Q: A tyrosine lies among the hydrophobic side chains on a sheet of this CHRD domain-containing protein from Pedobacter. The target sequence is: MPVLALLFFSACKKEVYTSEIYIRKQWKVDLSAAKITPTIAGRTDHAVAVLYLMDNNELHYDVYFDQPLQNGDVPGAVKINLGAAGANGAVLIDLKNPAFDTNRESKGSLIIDAQTANALTNQSNYLVVVSQQQAAGLVRGQVNN

The starting minibinder is: DEDDEEYYISKMDLESFEVKSEEEALEKIKEIVDEYRKKYGDKVSKNPVYNIFAFSPDRFYVHLPIIYKEKVN

Folding the sequences together gives this model.
Amino acid sequence: MPVLALLFFSACKKEVYTSEIYIRKQWKVDLSAAKITPTIAGRTDHAVAVLYLMDNNELHYDVYFDQPLQNGDVPGAVKINLGAAGANGAVLIDLKNPAFDTNRESKGSLIIDAQTANALTNQSNYLVVVSQQQAAGLVRGQVNN
Amino acid sequence: DEDDEEYYISKMDLESFEVKSEEEALEKIKEIVDEYRKKYGDKVSKNPVYNIFAFSPDRFYVHLPIIYKEKVN
Repeated sequence: MPVLALLFFSACKKEVYTSEIYIRKQWKVDLSAAKITPTIAGRTDHAVAVLYLMDNNELHYDVYFDQPLQNGDVPGAVKINLGAAGANGAVLIDLKNPAFDTNRESKGSLIIDAQTANALTNQSNYLVVVSQQQAAGLVRGQVNN
Repeated sequence: DEDDEEYYISKMDLESFEVKSEEEALEKIKEIVDEYRKKYGDKVSKNPVYNIFAFSPDRFYVHLPIIYKEKVN
């Protein structure tokens, strides 16, 4: 006697997740003009940032200036560079010139390669935001010490 | 049968806002998470992560990543 009549006919839809993501690591960063090297005069600008490195190597970022920029300055490019506190180094990740909105906030994401993700998590590196008046950098904060 | 498959992709939305107290922050976090769960049901992460920055006793900045799965049409 064939047993084929006992087969489970599943009419249930099968959910297929083409990607599952979770936060692999996050960073909270305080950026200040005081941490720019060499020292810039007359600036006390401050920002905060959050970075999320996802398990699929998406890097999400949010940079927020908690006060209007001094002197009518305009924020520009956001970069992550290699380097210990007080030292300048090579660009690790160029976030280019993400537009800051009317709330002085810039959000974005990009996919980075495994070597870059490893450097971000394991080497000294820092965030820097440039501005029109401070093209070499306005505010800086270490991501990894 | 491949005709019975529904495809989903994970997404992350970054919600952010300023409030006057930590209590207000937690209330607004709950409101935002509830809105996502109303729309996406059990496809929203169960344990949302958030970050709170205190700029002064009455200025708090909240950063709330919402991870969820969205059906691919």

How do they meet?

A: Binder strand 1 pairs with target Lys14 to Thr18, and the binder's sheet covers that tyrosine, Tyr52, along with Val48, Val50 and Tyr64. All structures and binding changes here are computed, with no measurement to confirm them. Each mutant is compared with the parent, the best design so far.

Q: What does E6Q/E18I/I67M do?

A: It underperforms in silico. Binder Gln6 keeps the backbone pairing but loses the salt bridge to target Lys13. Ile18 rests on target Tyr64 without the former hydrogen bond, and Met67 leaves target Ile23. Any of these losses could matter.

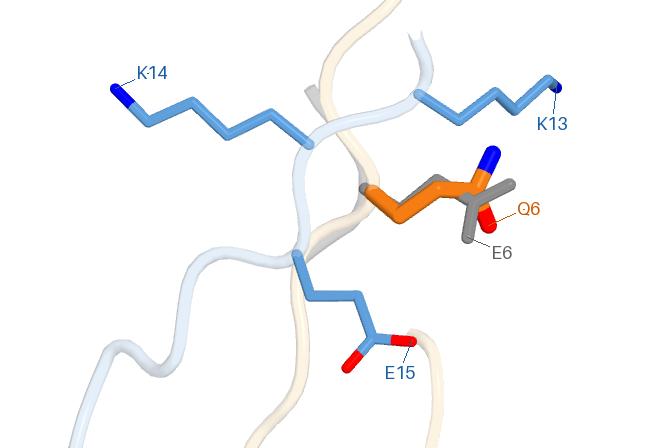
E6Q near target Lys13, Lys14 and Glu15, with the old side chain gray, the new orange and target residues blue. Only one of the repeated predictions is pictured each time, with dashes for its possible hydrogen bonds; a bond that most other predictions lack is treated as absent in the text.

Q: And F53L/F55V/P65L?

A: Predicted binding is far weaker, with no reliable placement. The parent's Phe53 covers target Lys28, Val48 and Val50, Phe55 covers Val48, Tyr64 and Asp66, and Pro65 meets Tyr52. Smaller replacements for the rings may leave this surface underfilled.

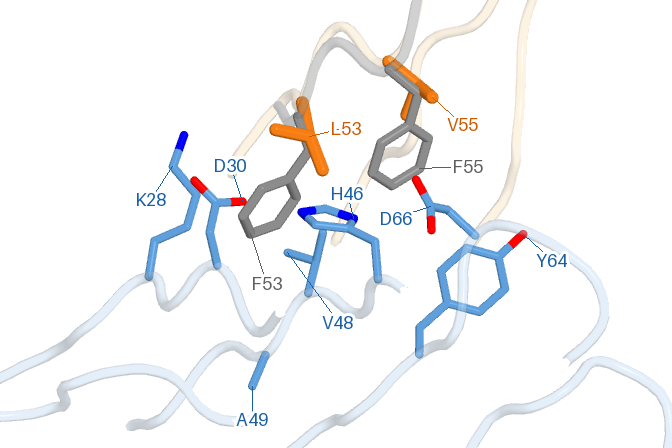
F53L/F55V near target Lys28, Val48 and Tyr64.

Q: How does Y8Q/I9W/V49F fare?

A: It is a far poorer predicted binder, and its pose is uncertain. Binder Tyr8 lies against target Glu15 and Tyr17, while Ile9 and Val49 only graze the target. Losing that ring could hurt, as could the added bulk.

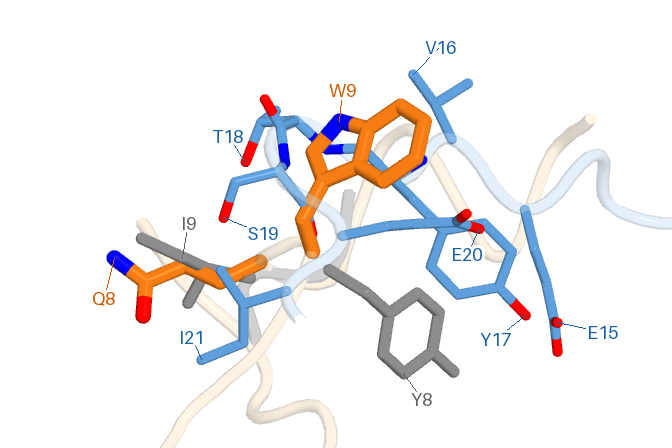
Y8Q/I9W, overlaid on the parent's pose, near target Glu15, Tyr17 and Thr18.

Q: What about D4E/F55I/Y61R?

A: It underperforms badly in silico. The parent's Asp4 pairs with target Lys14 through the backbone, and Phe55 and Tyr61 both cover target Val48 and Tyr64. Removing both rings together may be costly, but no dependable pose shows what happens.

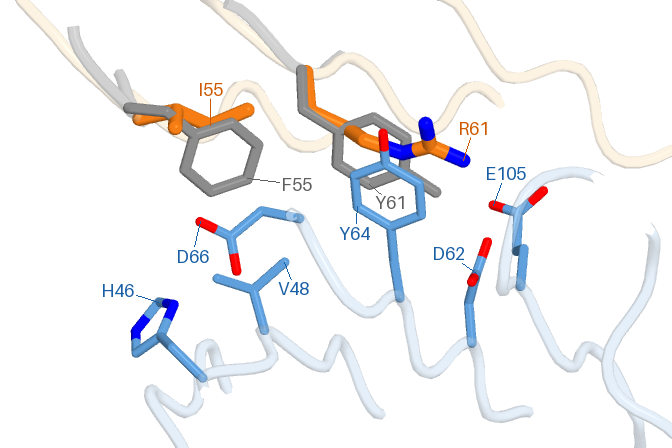
Y61R/F55I, overlaid on the parent's pose, near target Val48, Tyr64 and Glu105.

Q: And S16P/I67K?

A: Predicted binding is much weaker, and the complex is unresolved. Proline lacks the hydroxyl and backbone NH of Ser16, which hydrogen-bonds to target Glu105 and Lys107. Lysine puts a charge where Ile67 meets target Ile23. Either could contribute.

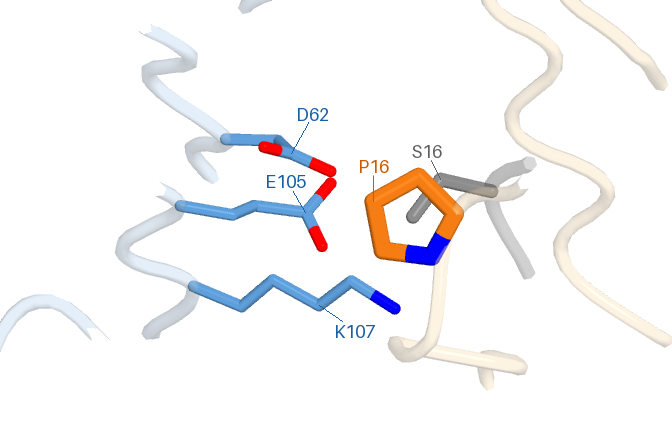
S16P, overlaid on the parent's pose, near target Glu105 and Lys107.

Q: What happens with S10Y/F53M?

A: This is a much poorer predicted binder. Tyr10 lies along target Ser19, Glu20 and Ile21 but loses serine's hydrogen bond to the Ser19 backbone. Met53 keeps phenylalanine's partners, though a flexible chain may fit them less well.

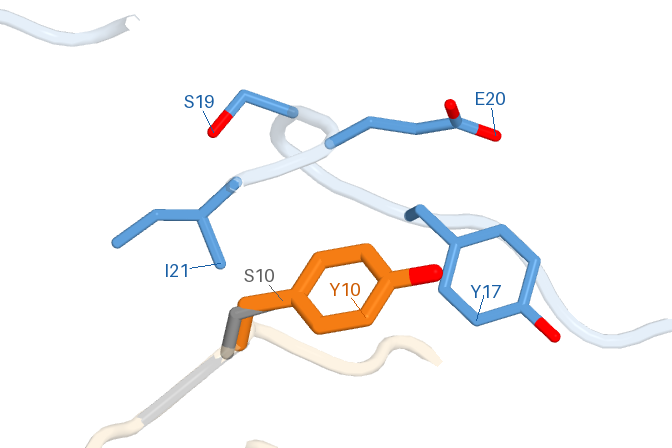
S10Y near target Ser19, Glu20 and Ile21.

Q: What does E15Y/E18W/I67F give?

A: Far weaker predicted binding, without a trustworthy pose. In the parent, Glu15 skims target Lys107, Glu18 hydrogen-bonds to target Tyr64, and Ile67 meets target Ile23. Large rings may crowd these sites.

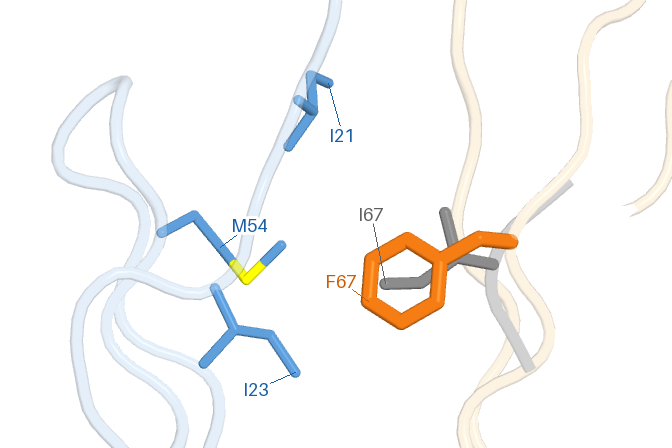
I67F near target Ile21, Ile23 and Met54.

Q: How about S10L/F53Y/F55K?

A: It underperforms heavily in silico and has no settled placement. Leucine lacks the hydroxyl of binder Ser10, while the other mutations bring a hydroxyl and a charge to the rings' sites over target Val48, plausibly a poor match for that nonpolar surface.

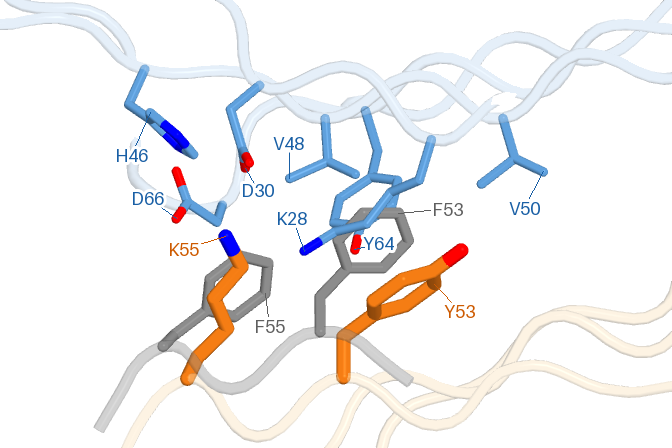
F53Y/F55K near target Val48, Val50 and Tyr64.

Q: And L14A/E18Y/F55S?

A: Predicted binding is far weaker, with the pose in doubt. The mutant shortens Leu14, which touches target Tyr52 and Lys107, and replaces Glu18 and Phe55, both partners of target Tyr64. Lost nonpolar contact is one possible cause.

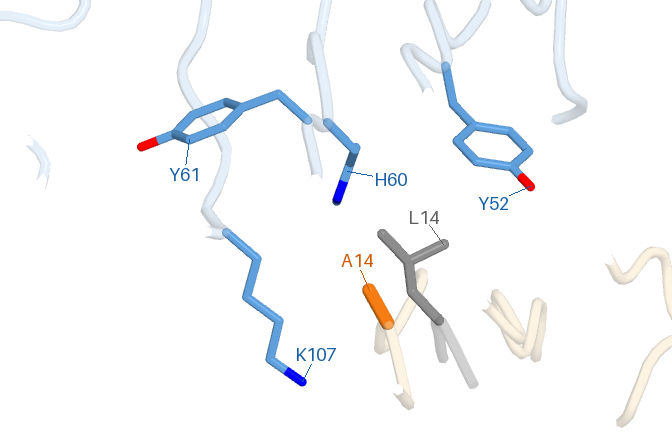
L14A near target Tyr52, His60 and Lys107.

Q: What comes of K11R/M12I/N51D?

A: A far poorer predicted binder that cannot be placed reliably. The parent's Lys11 is peripheral, but Met12 reaches target Tyr52, Met54 and His60, and Asn51 hydrogen-bonds to target Gln26 and Tyr52. Isoleucine's shorter reach or aspartate's lack of a side-chain donor may matter.

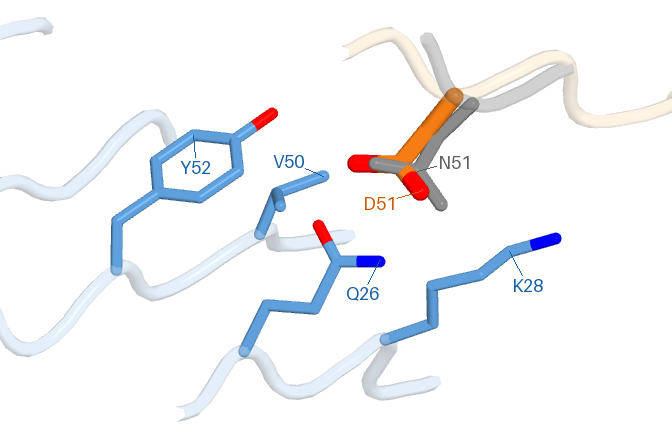
N51D, overlaid on the parent's pose, near target Gln26, Lys28 and Tyr52.

Q: How does E6K/Y8H/E18D do?

A: It underperforms by a wide margin in silico. Binder Lys6 loses the salt bridge and backbone pairing, and His8 retains only a backbone bond to target Thr18. Neighboring binder residues leave target Val16 and Tyr17. Asp18 still bonds to target Tyr64, so the fraying strand is the likelier cause.

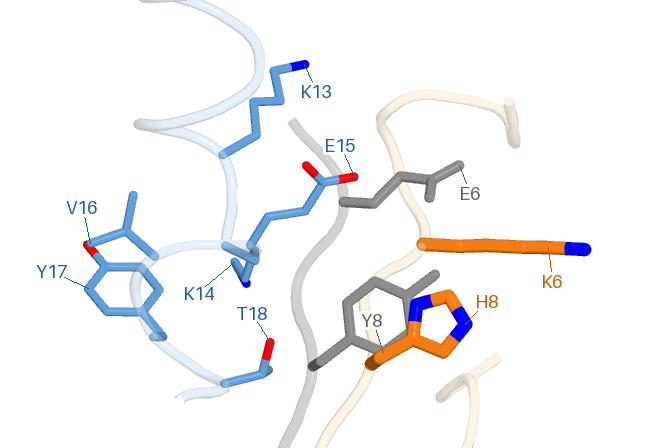
Y8H/E6K near target Lys13, Glu15 and Tyr17.

Q: And E6L/F53M?

A: Predicted binding is much weaker. Binder Leu6 touches target Pro2, giving up the Lys13 salt bridge and the pairing with Lys14 and Val16. Met53 keeps the same partners, which suggests the strand is the problem without clearing methionine.

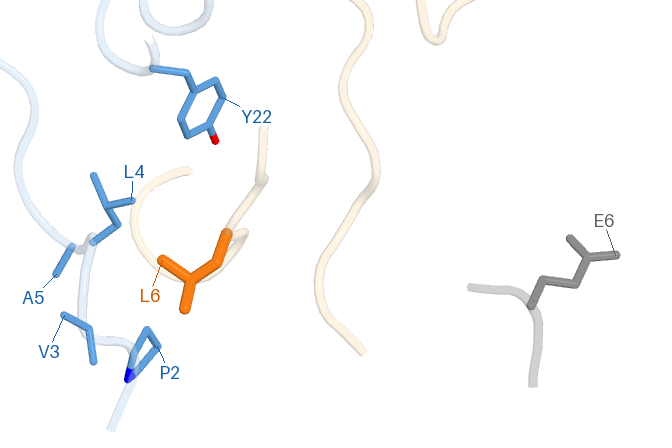
E6L near target Pro2, Val3 and Leu4, with the old binder overlaid on the new pose.

Q: What about L14I/Y61F?

A: It outperforms in silico and replaces the starting design as parent. Ile14 keeps target Tyr52 and the backbone bond to Lys107, but no longer rests against that lysine. Phe61 still covers target Val48 and Tyr64, without tyrosine's hydrogen bond to Glu105. These contacts don't explain the gain.

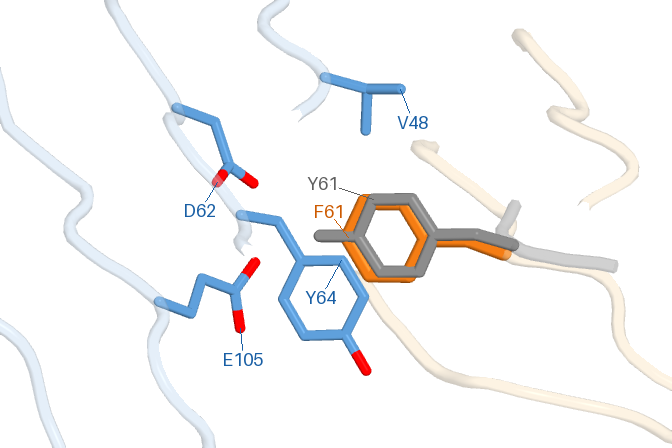
Y61F near target Val48, Tyr64 and Glu105.

Q: What does Y7E/I14L/F61R do to that parent?

A: Predicted binding is stronger, and this mutant becomes the parent. Binder Glu7 shifts contact from target Val16 to Thr18, and Leu14 keeps isoleucine's contacts. Arg61 leaves target Val48 but keeps Tyr64 and forms salt bridges with Asp62 and Glu105, which may help. Arginine is thus tolerated here, with Phe55 intact, unlike in D4E/F55I/Y61R.

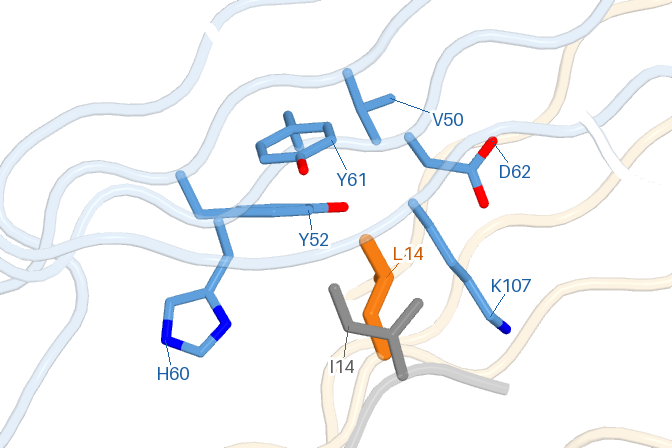
I14L near target Tyr52, His60 and Lys107.

Q: And F53K/R61K/P65V?

A: It is a far poorer predicted binder. Lys53 only brushes the target, losing the ring's fit against Lys28, Val48 and Val50. Lys61 bridges to target Glu105 but not Asp62, and Val65 keeps target Tyr52 but leaves Ile23. Binder Glu18 and Asn51 also lose hydrogen bonds, suggesting a broadly loosened interface.

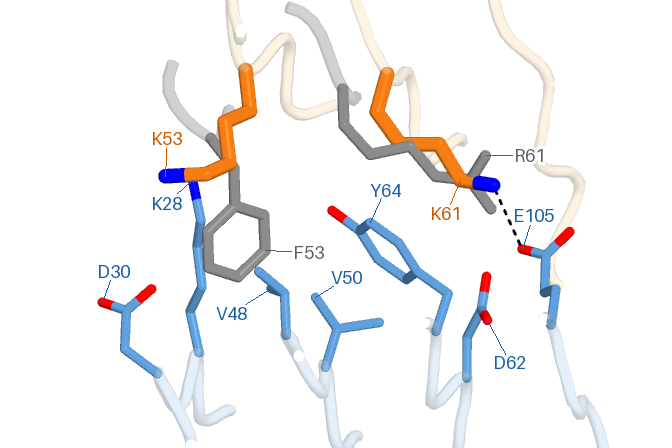
F53K/R61K near target Lys28, Val48, Asp62 and Glu105.

Q: How does E7Y/R61F/H63S fare?

A: It outperforms the parent in silico and is carried forward. Binder Tyr7 returns to target Val16, and Phe61 trades the salt bridges for contact with target Val48, Asp62 and Tyr64. Ser63 keeps target Val50 and hydrogen-bonds to Tyr52 instead of Asp62. The small serine may let the ring settle better.

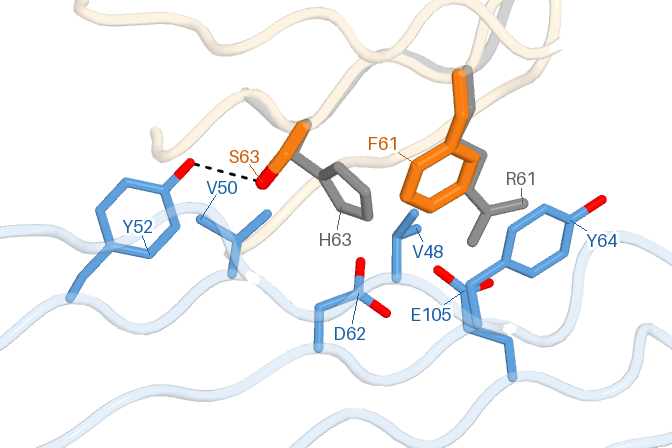
R61F/H63S near target Val48, Tyr52, Asp62 and Tyr64.

Q: Which design is best overall?

A: That last mutant, whose sequence is: DEDDEEYYISKMDLESFEVKSEEEALEKIKEIVDEYRKKYGDKVSKNPVYNIFAFSPDRFFVSLPIIYKEKVN

It is a far better predicted binder than the start, with a confidently modelled interface. Its net mutations are just Y61F/H63S, neither tried alone.

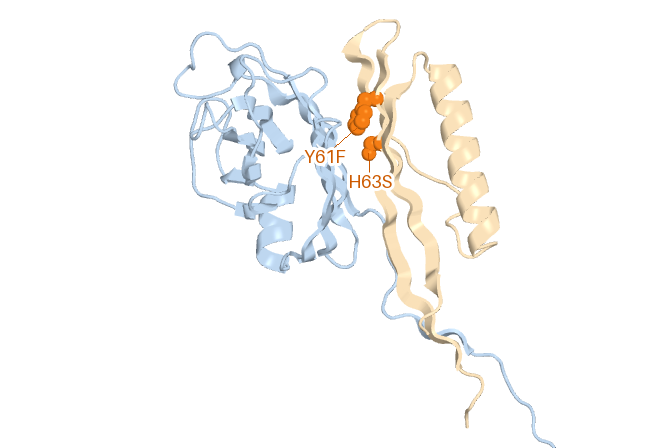
The final complex, with the target pale blue, the binder pale orange and side chains that differ from the start as orange spheres.

Q: So what does this target want?

A: The predictions favor a paired edge strand beside a largely nonpolar sheet. On the binder's strand, they favor Glu6 facing target Lys13, aromatic Tyr8 against target Tyr17, and small, polar Ser10. Over target Val48, Val50 and Tyr64, they favor binder Phe53 and Phe55 with Phe61, although arginine can serve at 61.

Around target Tyr52, the favored binder has Met12, leucine or isoleucine at 14, Pro65, and hydrogen bonds from Asn51 and Ser63. Binder Ser16 and Glu18 supply polar contacts at the rim, and Ile67 covers target Ile23.

The predictions argue against disrupting the strand pairing, shrinking or charging binder positions 53 and 55, and adding bulk at 10 or 18. Because the mutations come in groups, each preference remains an inference.